# Minibinder variants against bacterial adenylyl-sulfate kinase

Target, bacterial adenylyl-sulfate kinase: MDGRLYWITGLSGAGKTTIGNLLYTYLKGKYPNTVIFDGDALRQAFGNDLGYSAEDRFQCAMRYARLCRLLVEQDIHVVCCTISMFDQVREWNRRNIENYSEIYIEVPLAVLEERNQKNLYRDVKDGKREDVVGMDLKLQLPENPDIRLVNDGTRTPEEMCQVLIGELAKERQ

Starting binder: GLAELKAEYQRLKNEMNAEQKPLAEENQFVEVMLRHPLSGKKRKAYQRRYEQLDRMFNKSDGYYKKKMAKVKAKIDAAEAAQ

Predicted structure:
Amino acid sequence: MDGRLYWITGLSGAGKTTIGNLLYTYLKGKYPNTVIFDGDALRQAFGNDLGYSAEDRFQCAMRYARLCRLLVEQDIHVVCCTISMFDQVREWNRRNIENYSEIYIEVPLAVLEERNQKNLYRDVKDGKREDVVGMDLKLQLPENPDIRLVNDGTRTPEEMCQVLIGELAKERQ
Amino acid sequence: GLAELKAEYQRLKNEMNAEQKPLAEENQFVEVMLRHPLSGKKRKAYQRRYEQLDRMFNKSDGYYKKKMAKVKAKIDAAEAAQ
């Protein structure tokens, strides 16, 4: 079996699709049977039937994982660009897809803080009292990706893709 | 007619998703910030923003799901009378 899943995950705006397209171009030169997916294209392909609740986002992620496995089993190289940050989905991928590369594009905390500061202090006129409550955080960041790419703005997408290609070559050796 | 009801259902779904996508995306950024050490002041600010976004999302979701369910019931009734 020569097919492989390249699962590129990260927050919105992390550069998943940009890096994914560069990786796809590289892989397509080596493997004629190569495809690329991203979350928006996949939602459209499934008829936009699922929304953005945590439950629907998990269902999307599992749907994408199962589709990717189907293609990998047919000797296809699949680049899948998705937020899909659920431990259960990544664990399913590792268990069920033998040739699996988990790639996490990380935006450093300082960059995220800079992006979010203006929204942080914005008033919301919903009429509810702001009480301190327990946090039900649903996002499960990859703790042990196979490859971690830091996107702090100091590298071009092409440079980041070259790092990625180099890391993938090490995995094969 | 039935065609118009199905178009209305899809229009409501599209509006719901357009409203909810940016809320979910910002809330995910806030979640990342909250998983790291922060000053007490910053942590409280991000916690408040997370809760605000969650409330906005749930209000949007409740509004659209209720309207879509009414349209779906009319679709089902029209199809059953077919």

All structures and binding effects described here, however plausible, were computed rather than measured.

## Mutant 1: E31L

E31L left predicted binding essentially unchanged. In binder helix 1, E31 had rested against target L137 and L139 and hydrogen-bonded to the backbone of K138 and L139. Leucine gave up those bonds and lay against target M135 and L139. Nearby, binder R35 lost its bond to the target L139 backbone but formed a salt bridge with E143. The new interactions may have offset the lost ones. The starting binder remained the parent sequence.

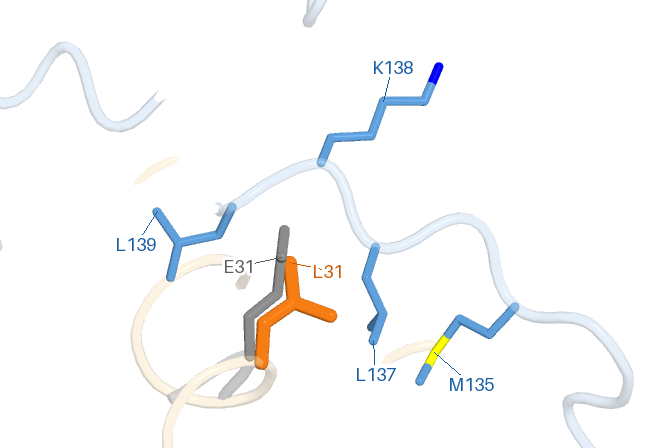
E31L beside target M135, L137, K138 and L139, with the old side chain in gray, the new one in orange and target residues in blue. The close-ups each come from a single predicted structure, whose polar contacts are dashed; the text follows the consensus of the predictions, so the two can differ.

## Mutant 2: E25R/L34E

Predicted binding was reduced by E25R/L34E, both in helix 1. Binder E25 had hydrogen-bonded to target S12; arginine touched S12 and I83 without that bond. Binder L34 had sat against target M135 and L137, whereas glutamate found no lasting partner. Losing the polar bond or placing a charge beside hydrophobic residues could each have been costly, and the pair did not separate these effects. Neither change was kept.

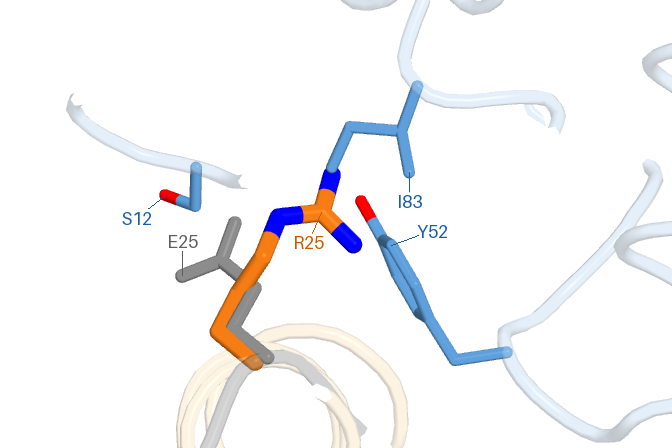
E25R with target S12, Y52 and I83.

## Mutant 3: Q28S/A45L

Q28S/A45L gave a predicted loss. In helix 1, binder Q28 had leaned on target L139, but the shorter serine only grazed L11, R57 and L139. In helix 2, leucine kept the contact that binder A45 had made with target L120 and added Y121. Lost packing at position 28 may have outweighed this addition, although neither change was tested alone. Both were dropped.

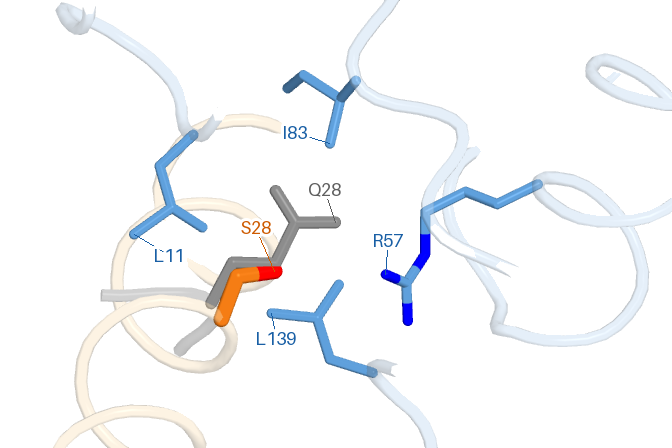
Q28S with target L11, R57, I83 and L139.

## Mutant 4: L34Y

With L34Y, predicted binding was reduced. Tyrosine at this helix 1 position still met target M135 but no longer L137. Its neighbours also loosened: binder E31 lost target L137 and its bond to the K138 backbone, and binder V32 lost target L112. A compact aliphatic side chain seemed to fit this hydrophobic patch better than a bulky ring with a polar tip. L34 was retained.

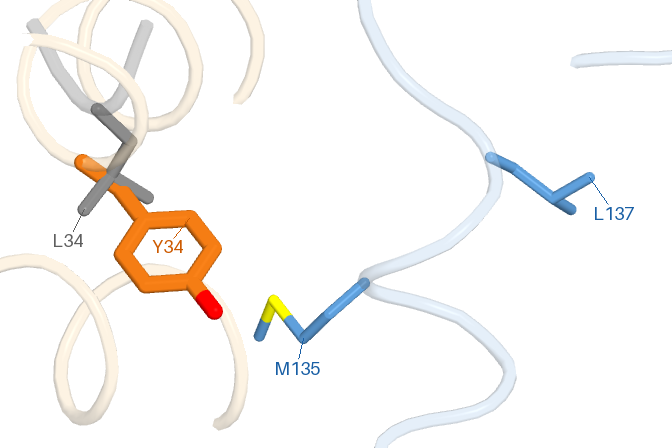
L34Y with target M135 and L137.

## Mutant 5: A24M

A24M improved predicted binding. The alanine in binder helix 1 had scarcely reached target Y52 and R57, while methionine settled against both. Its long, flexible side chain probably filled space that a methyl group left open, and it suits both an aromatic ring and the hydrocarbon stem of an arginine. Binder R35 also gained contact with target L139. A24M entered the parent sequence.

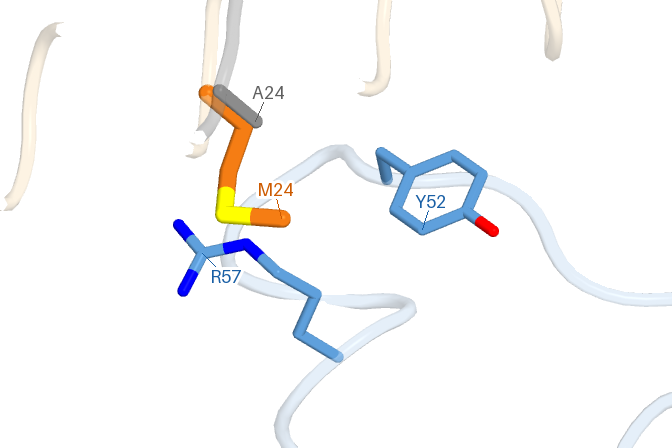
A24M with target Y52 and R57.

## Mutant 6: R49D

A predicted loss followed R49D in helix 2. Binder R49 had touched target N119 and hydrogen-bonded to its backbone, while lying near the similarly charged R122. Reversing the charge removed that potential repulsion, but aspartate made no stable contact with the target. Contacts from binder A45 to target L120 and binder V32 to target L141 also disappeared. Arginine's reach and hydrogen bonding apparently mattered more than the nearby positive charge, and R49 stayed.

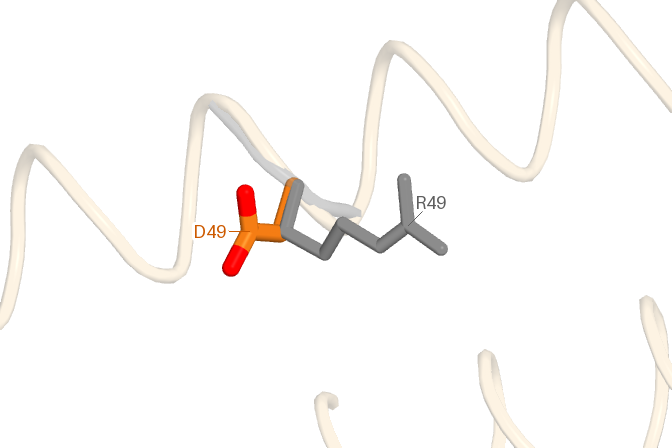
R49D, with the old binder laid onto the new pose and no target residue near enough to be drawn.

## Mutant 7: H36R

Predicted binding was about the same with H36R. Histidine, in the binder loop after helix 1, had rested on target L109, and arginine did likewise. The added charge formed no salt bridge, which suggested that either side chain supplied only a similar patch of packing. The change was not carried forward.

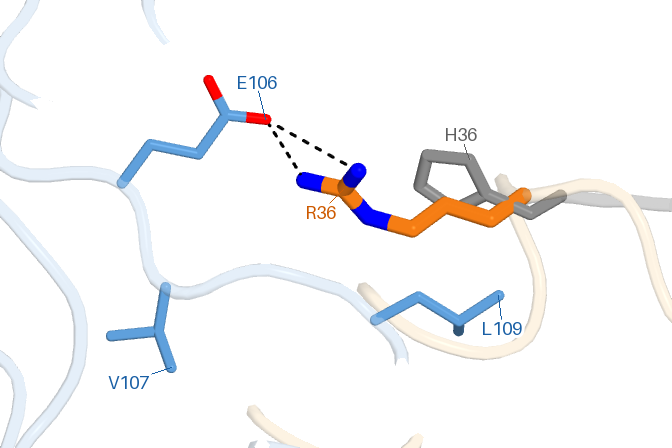
H36R with target E106, V107 and L109.

## Mutant 8: K13M

K13M produced a predicted gain. Lysine in binder helix 1 had only brushed target N48 and D49, whereas methionine packed against D49 and L50. Binder N17 also acquired a hydrogen bond to the target L50 backbone, although a salt bridge between binder E51 and target R129 was lost. An uncharged chain is easier to bury than lysine, which may have let this target loop sit more snugly on the helix. K13M joined A24M in the parent sequence.

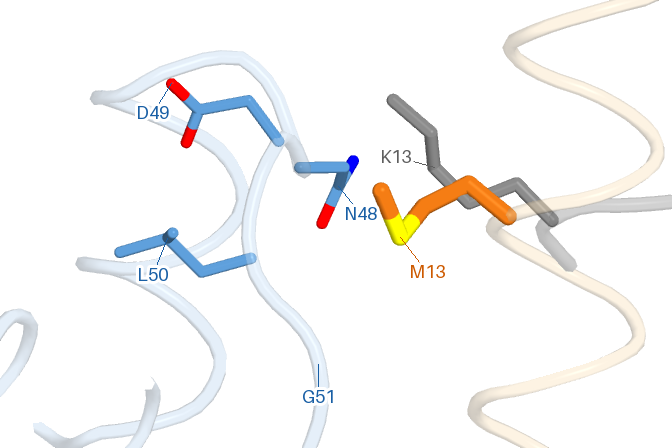
K13M with target N48, D49, L50 and G51.

## Mutant 9: Q10H/M13N

Q10H/M13N, both in helix 1, reduced predicted binding. Binder Q10 had hydrogen-bonded to the target N48 backbone, and histidine held no consistent contact. Binder N13 bonded to that backbone instead, but methionine's packing against target D49 and L50 was gone, as was the bond from binder N17 to target L50. This fitted a preference for nonpolar packing at position 13, though Q10H could have shared the blame. The parent sequence was kept.

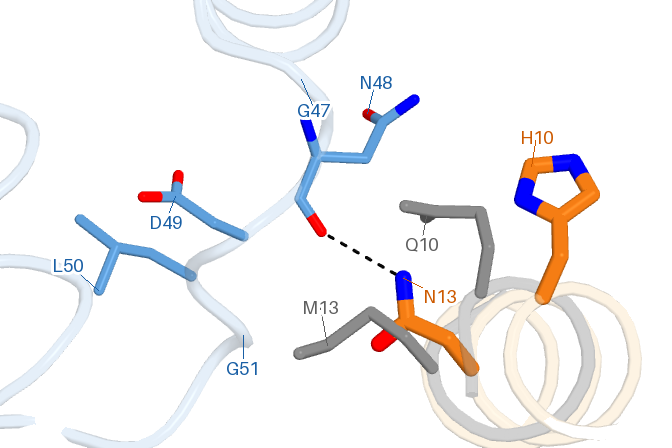
M13N and Q10H with target G47, N48, D49, L50 and G51.

## Mutant 10: R49F

R49F caused a large predicted loss. In the current parent sequence, this helix 2 arginine was notable only for lying near the like charge of target R122. With phenylalanine, the binder could not be placed reliably on the target, so contacts could not explain the size of the loss. Together with R49D, the result suggested that the position favored a long, polar, positive side chain. The change was discarded.

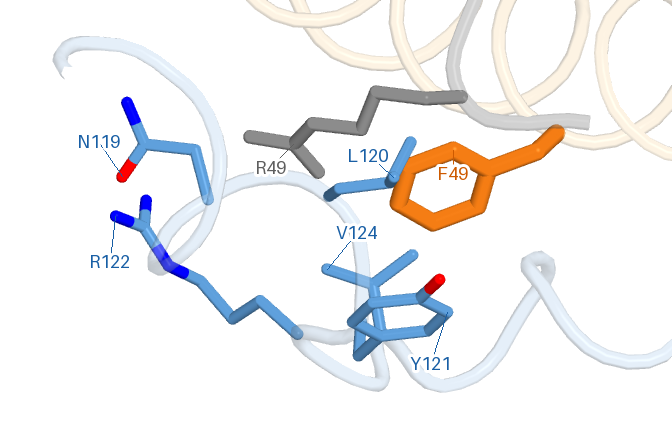
R49F, laid onto the earlier design's pose, with target N119, L120, Y121, R122 and V124.

## Mutant 11: F29T

F29T made no appreciable difference to predicted binding. In helix 1, binder F29 had spanned target L11, S12, L112 and N116, and the smaller threonine kept only L112 and N116. Meanwhile, binder A45 picked up target Y121 and binder R49 picked up target L120. The ring seemed dispensable, perhaps because helix 2 compensated. The parent sequence still carried F29.

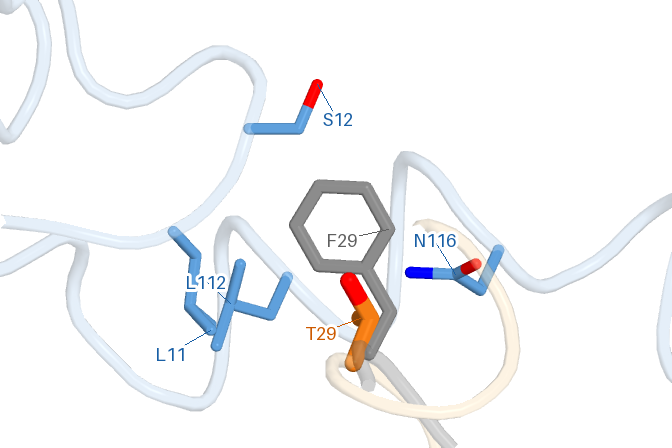
F29T with target L11, S12, L112 and N116.

## Mutant 12: R35M

Predicted binding held roughly level with R35M in helix 1. Binder R35 had contacted target L139 and hydrogen-bonded to its backbone. Methionine lost the bond but lay against both L139 and L141, so extra hydrophobic packing may have balanced the missing polar interaction. The change was not adopted.

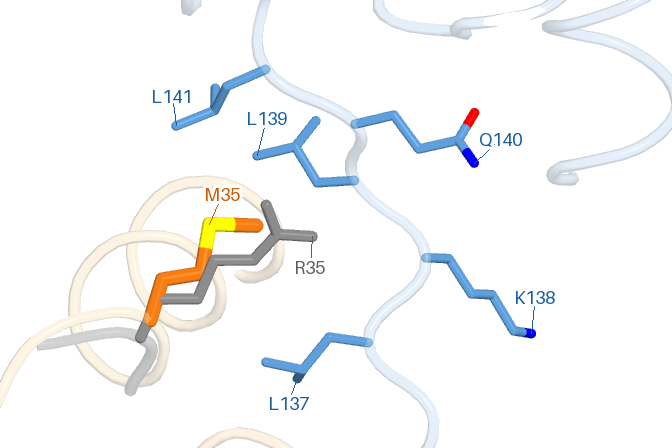
R35M with target L137, K138, L139, Q140 and L141.

## Mutant 13: E26S

After E26S, predicted binding was effectively unchanged. Glutamate in binder helix 1 had touched target N119, and serine had no persistent contact. Nothing else was gained or lost, implying that this contact contributed little. E26 remained in the parent sequence.

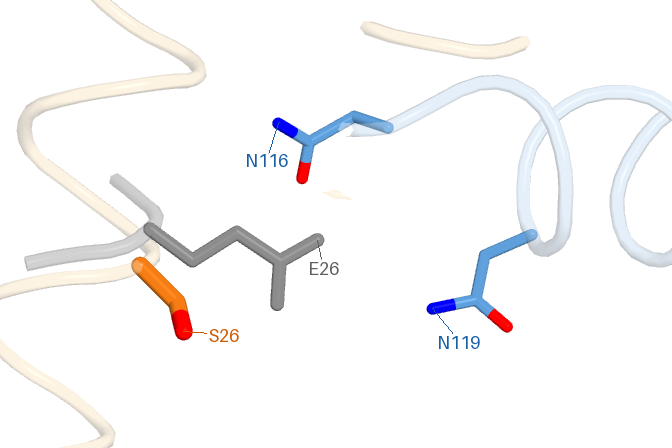
E26S with target N116 and N119.

## Mutant 14: F29T/E51L

Predicted binding was improved by F29T/E51L. In helix 1, binder T29 replaced the ring's broad packing with a hydrogen bond to target N116. In helix 2, binder E51 had skimmed target E130, D131, V132 and M135, while leucine packed against V132 and M135. This placed a hydrophobic side chain on a hydrophobic surface and removed a negative charge near acidic residues. Because F29T alone had been neutral in the same parent sequence, E51L probably drove the gain, although it might have depended on T29. Both changes were kept.

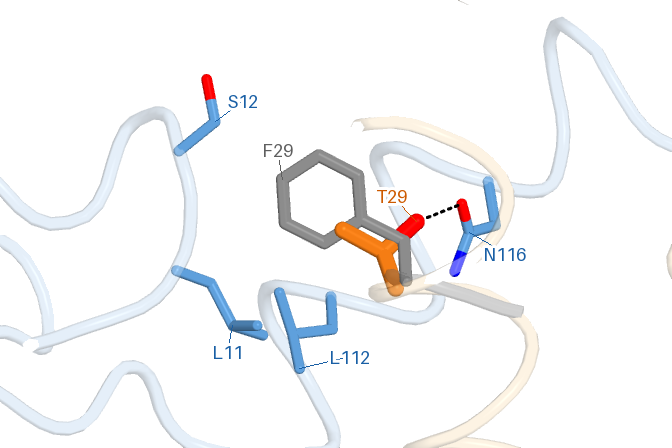
F29T with target L11, S12, L112 and N116.

## Mutant 15: N17L/F57Y

N17L/F57Y resulted in a predicted loss. In helix 1, binder N17 had touched target Y52 and hydrogen-bonded to the L50 backbone. Leucine contacted target N48, G51 and Y52 but could not make that bond, and binder Q10 lost its own bond to the target N48 backbone. In helix 2, binder Y57 stayed against target Y52 and exchanged phenylalanine's packing on S53 for a backbone hydrogen bond. The bonds lost from helix 1 offered a plausible cause, but F57Y could not be excluded. Neither change was kept.

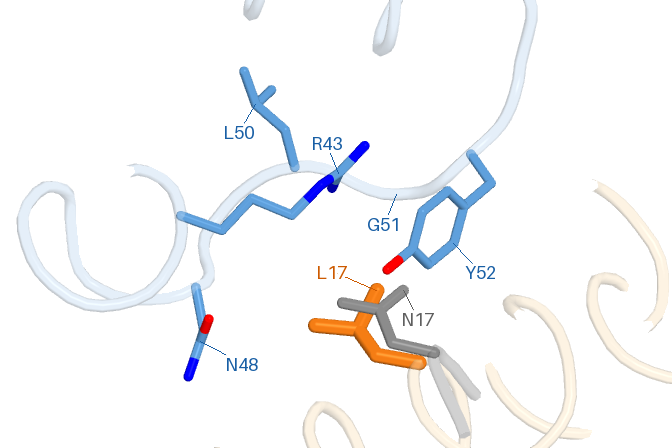
N17L with target R43, N48, L50, G51 and Y52.

## Final design: K13M/A24M/F29T/E51L

Mutant 14 was the best design overall, with a confidently modelled interface and predicted binding greatly improved over the start.

Final binder: GLAELKAEYQRLMNEMNAEQKPLMEENQTVEVMLRHPLSGKKRKAYQRRYLQLDRMFNKSDGYYKKKMAKVKAKIDAAEAAQ

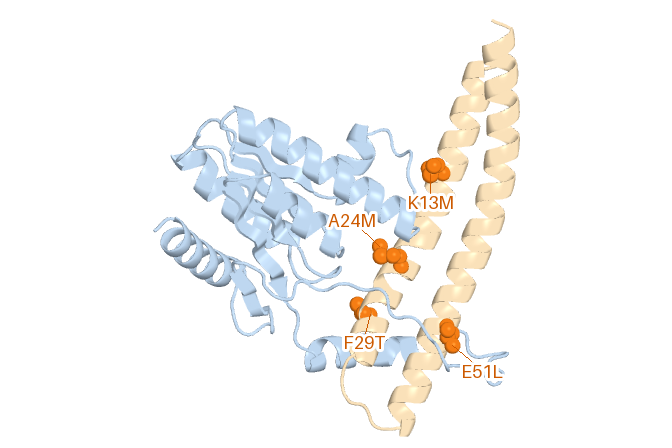
The whole final complex, with the target in pale blue, the binder in pale orange and side chains that differ from the start as orange spheres.

## What the predictions favored

The predictions favored nonpolar side chains long enough to reach surfaces the binder had only skimmed: M13 against target D49, M24 against target Y52 and R57, and L51, tested alongside T29, against target V132 and M135. These supplemented hydrophobic contacts from binder V32 and M33 around target L112, binder L34 and Y50 at target L137, and binder A45 and Y46 at target L120.

Polar binder residues accompanied this packing in the final model. Q10 and N17 bonded to the backbone of target N48 and L50, K21 paired with target D40, and E25 bonded to target S12. Arginine was preferred at binder position 49, where it finally bonded to the backbone of target N119 and R122 and formed a salt bridge with D123. Binder positions 26, 29, 31, 35 and 36 each tolerated the replacement tried.

The clearest changes to avoid, by prediction, were aspartate or especially phenylalanine at position 49 and tyrosine at 34. Paired changes argued more tentatively against shortening residues 13 or 28, placing a charge at 34, or giving up the hydrogen bonds at 10, 17 and 25.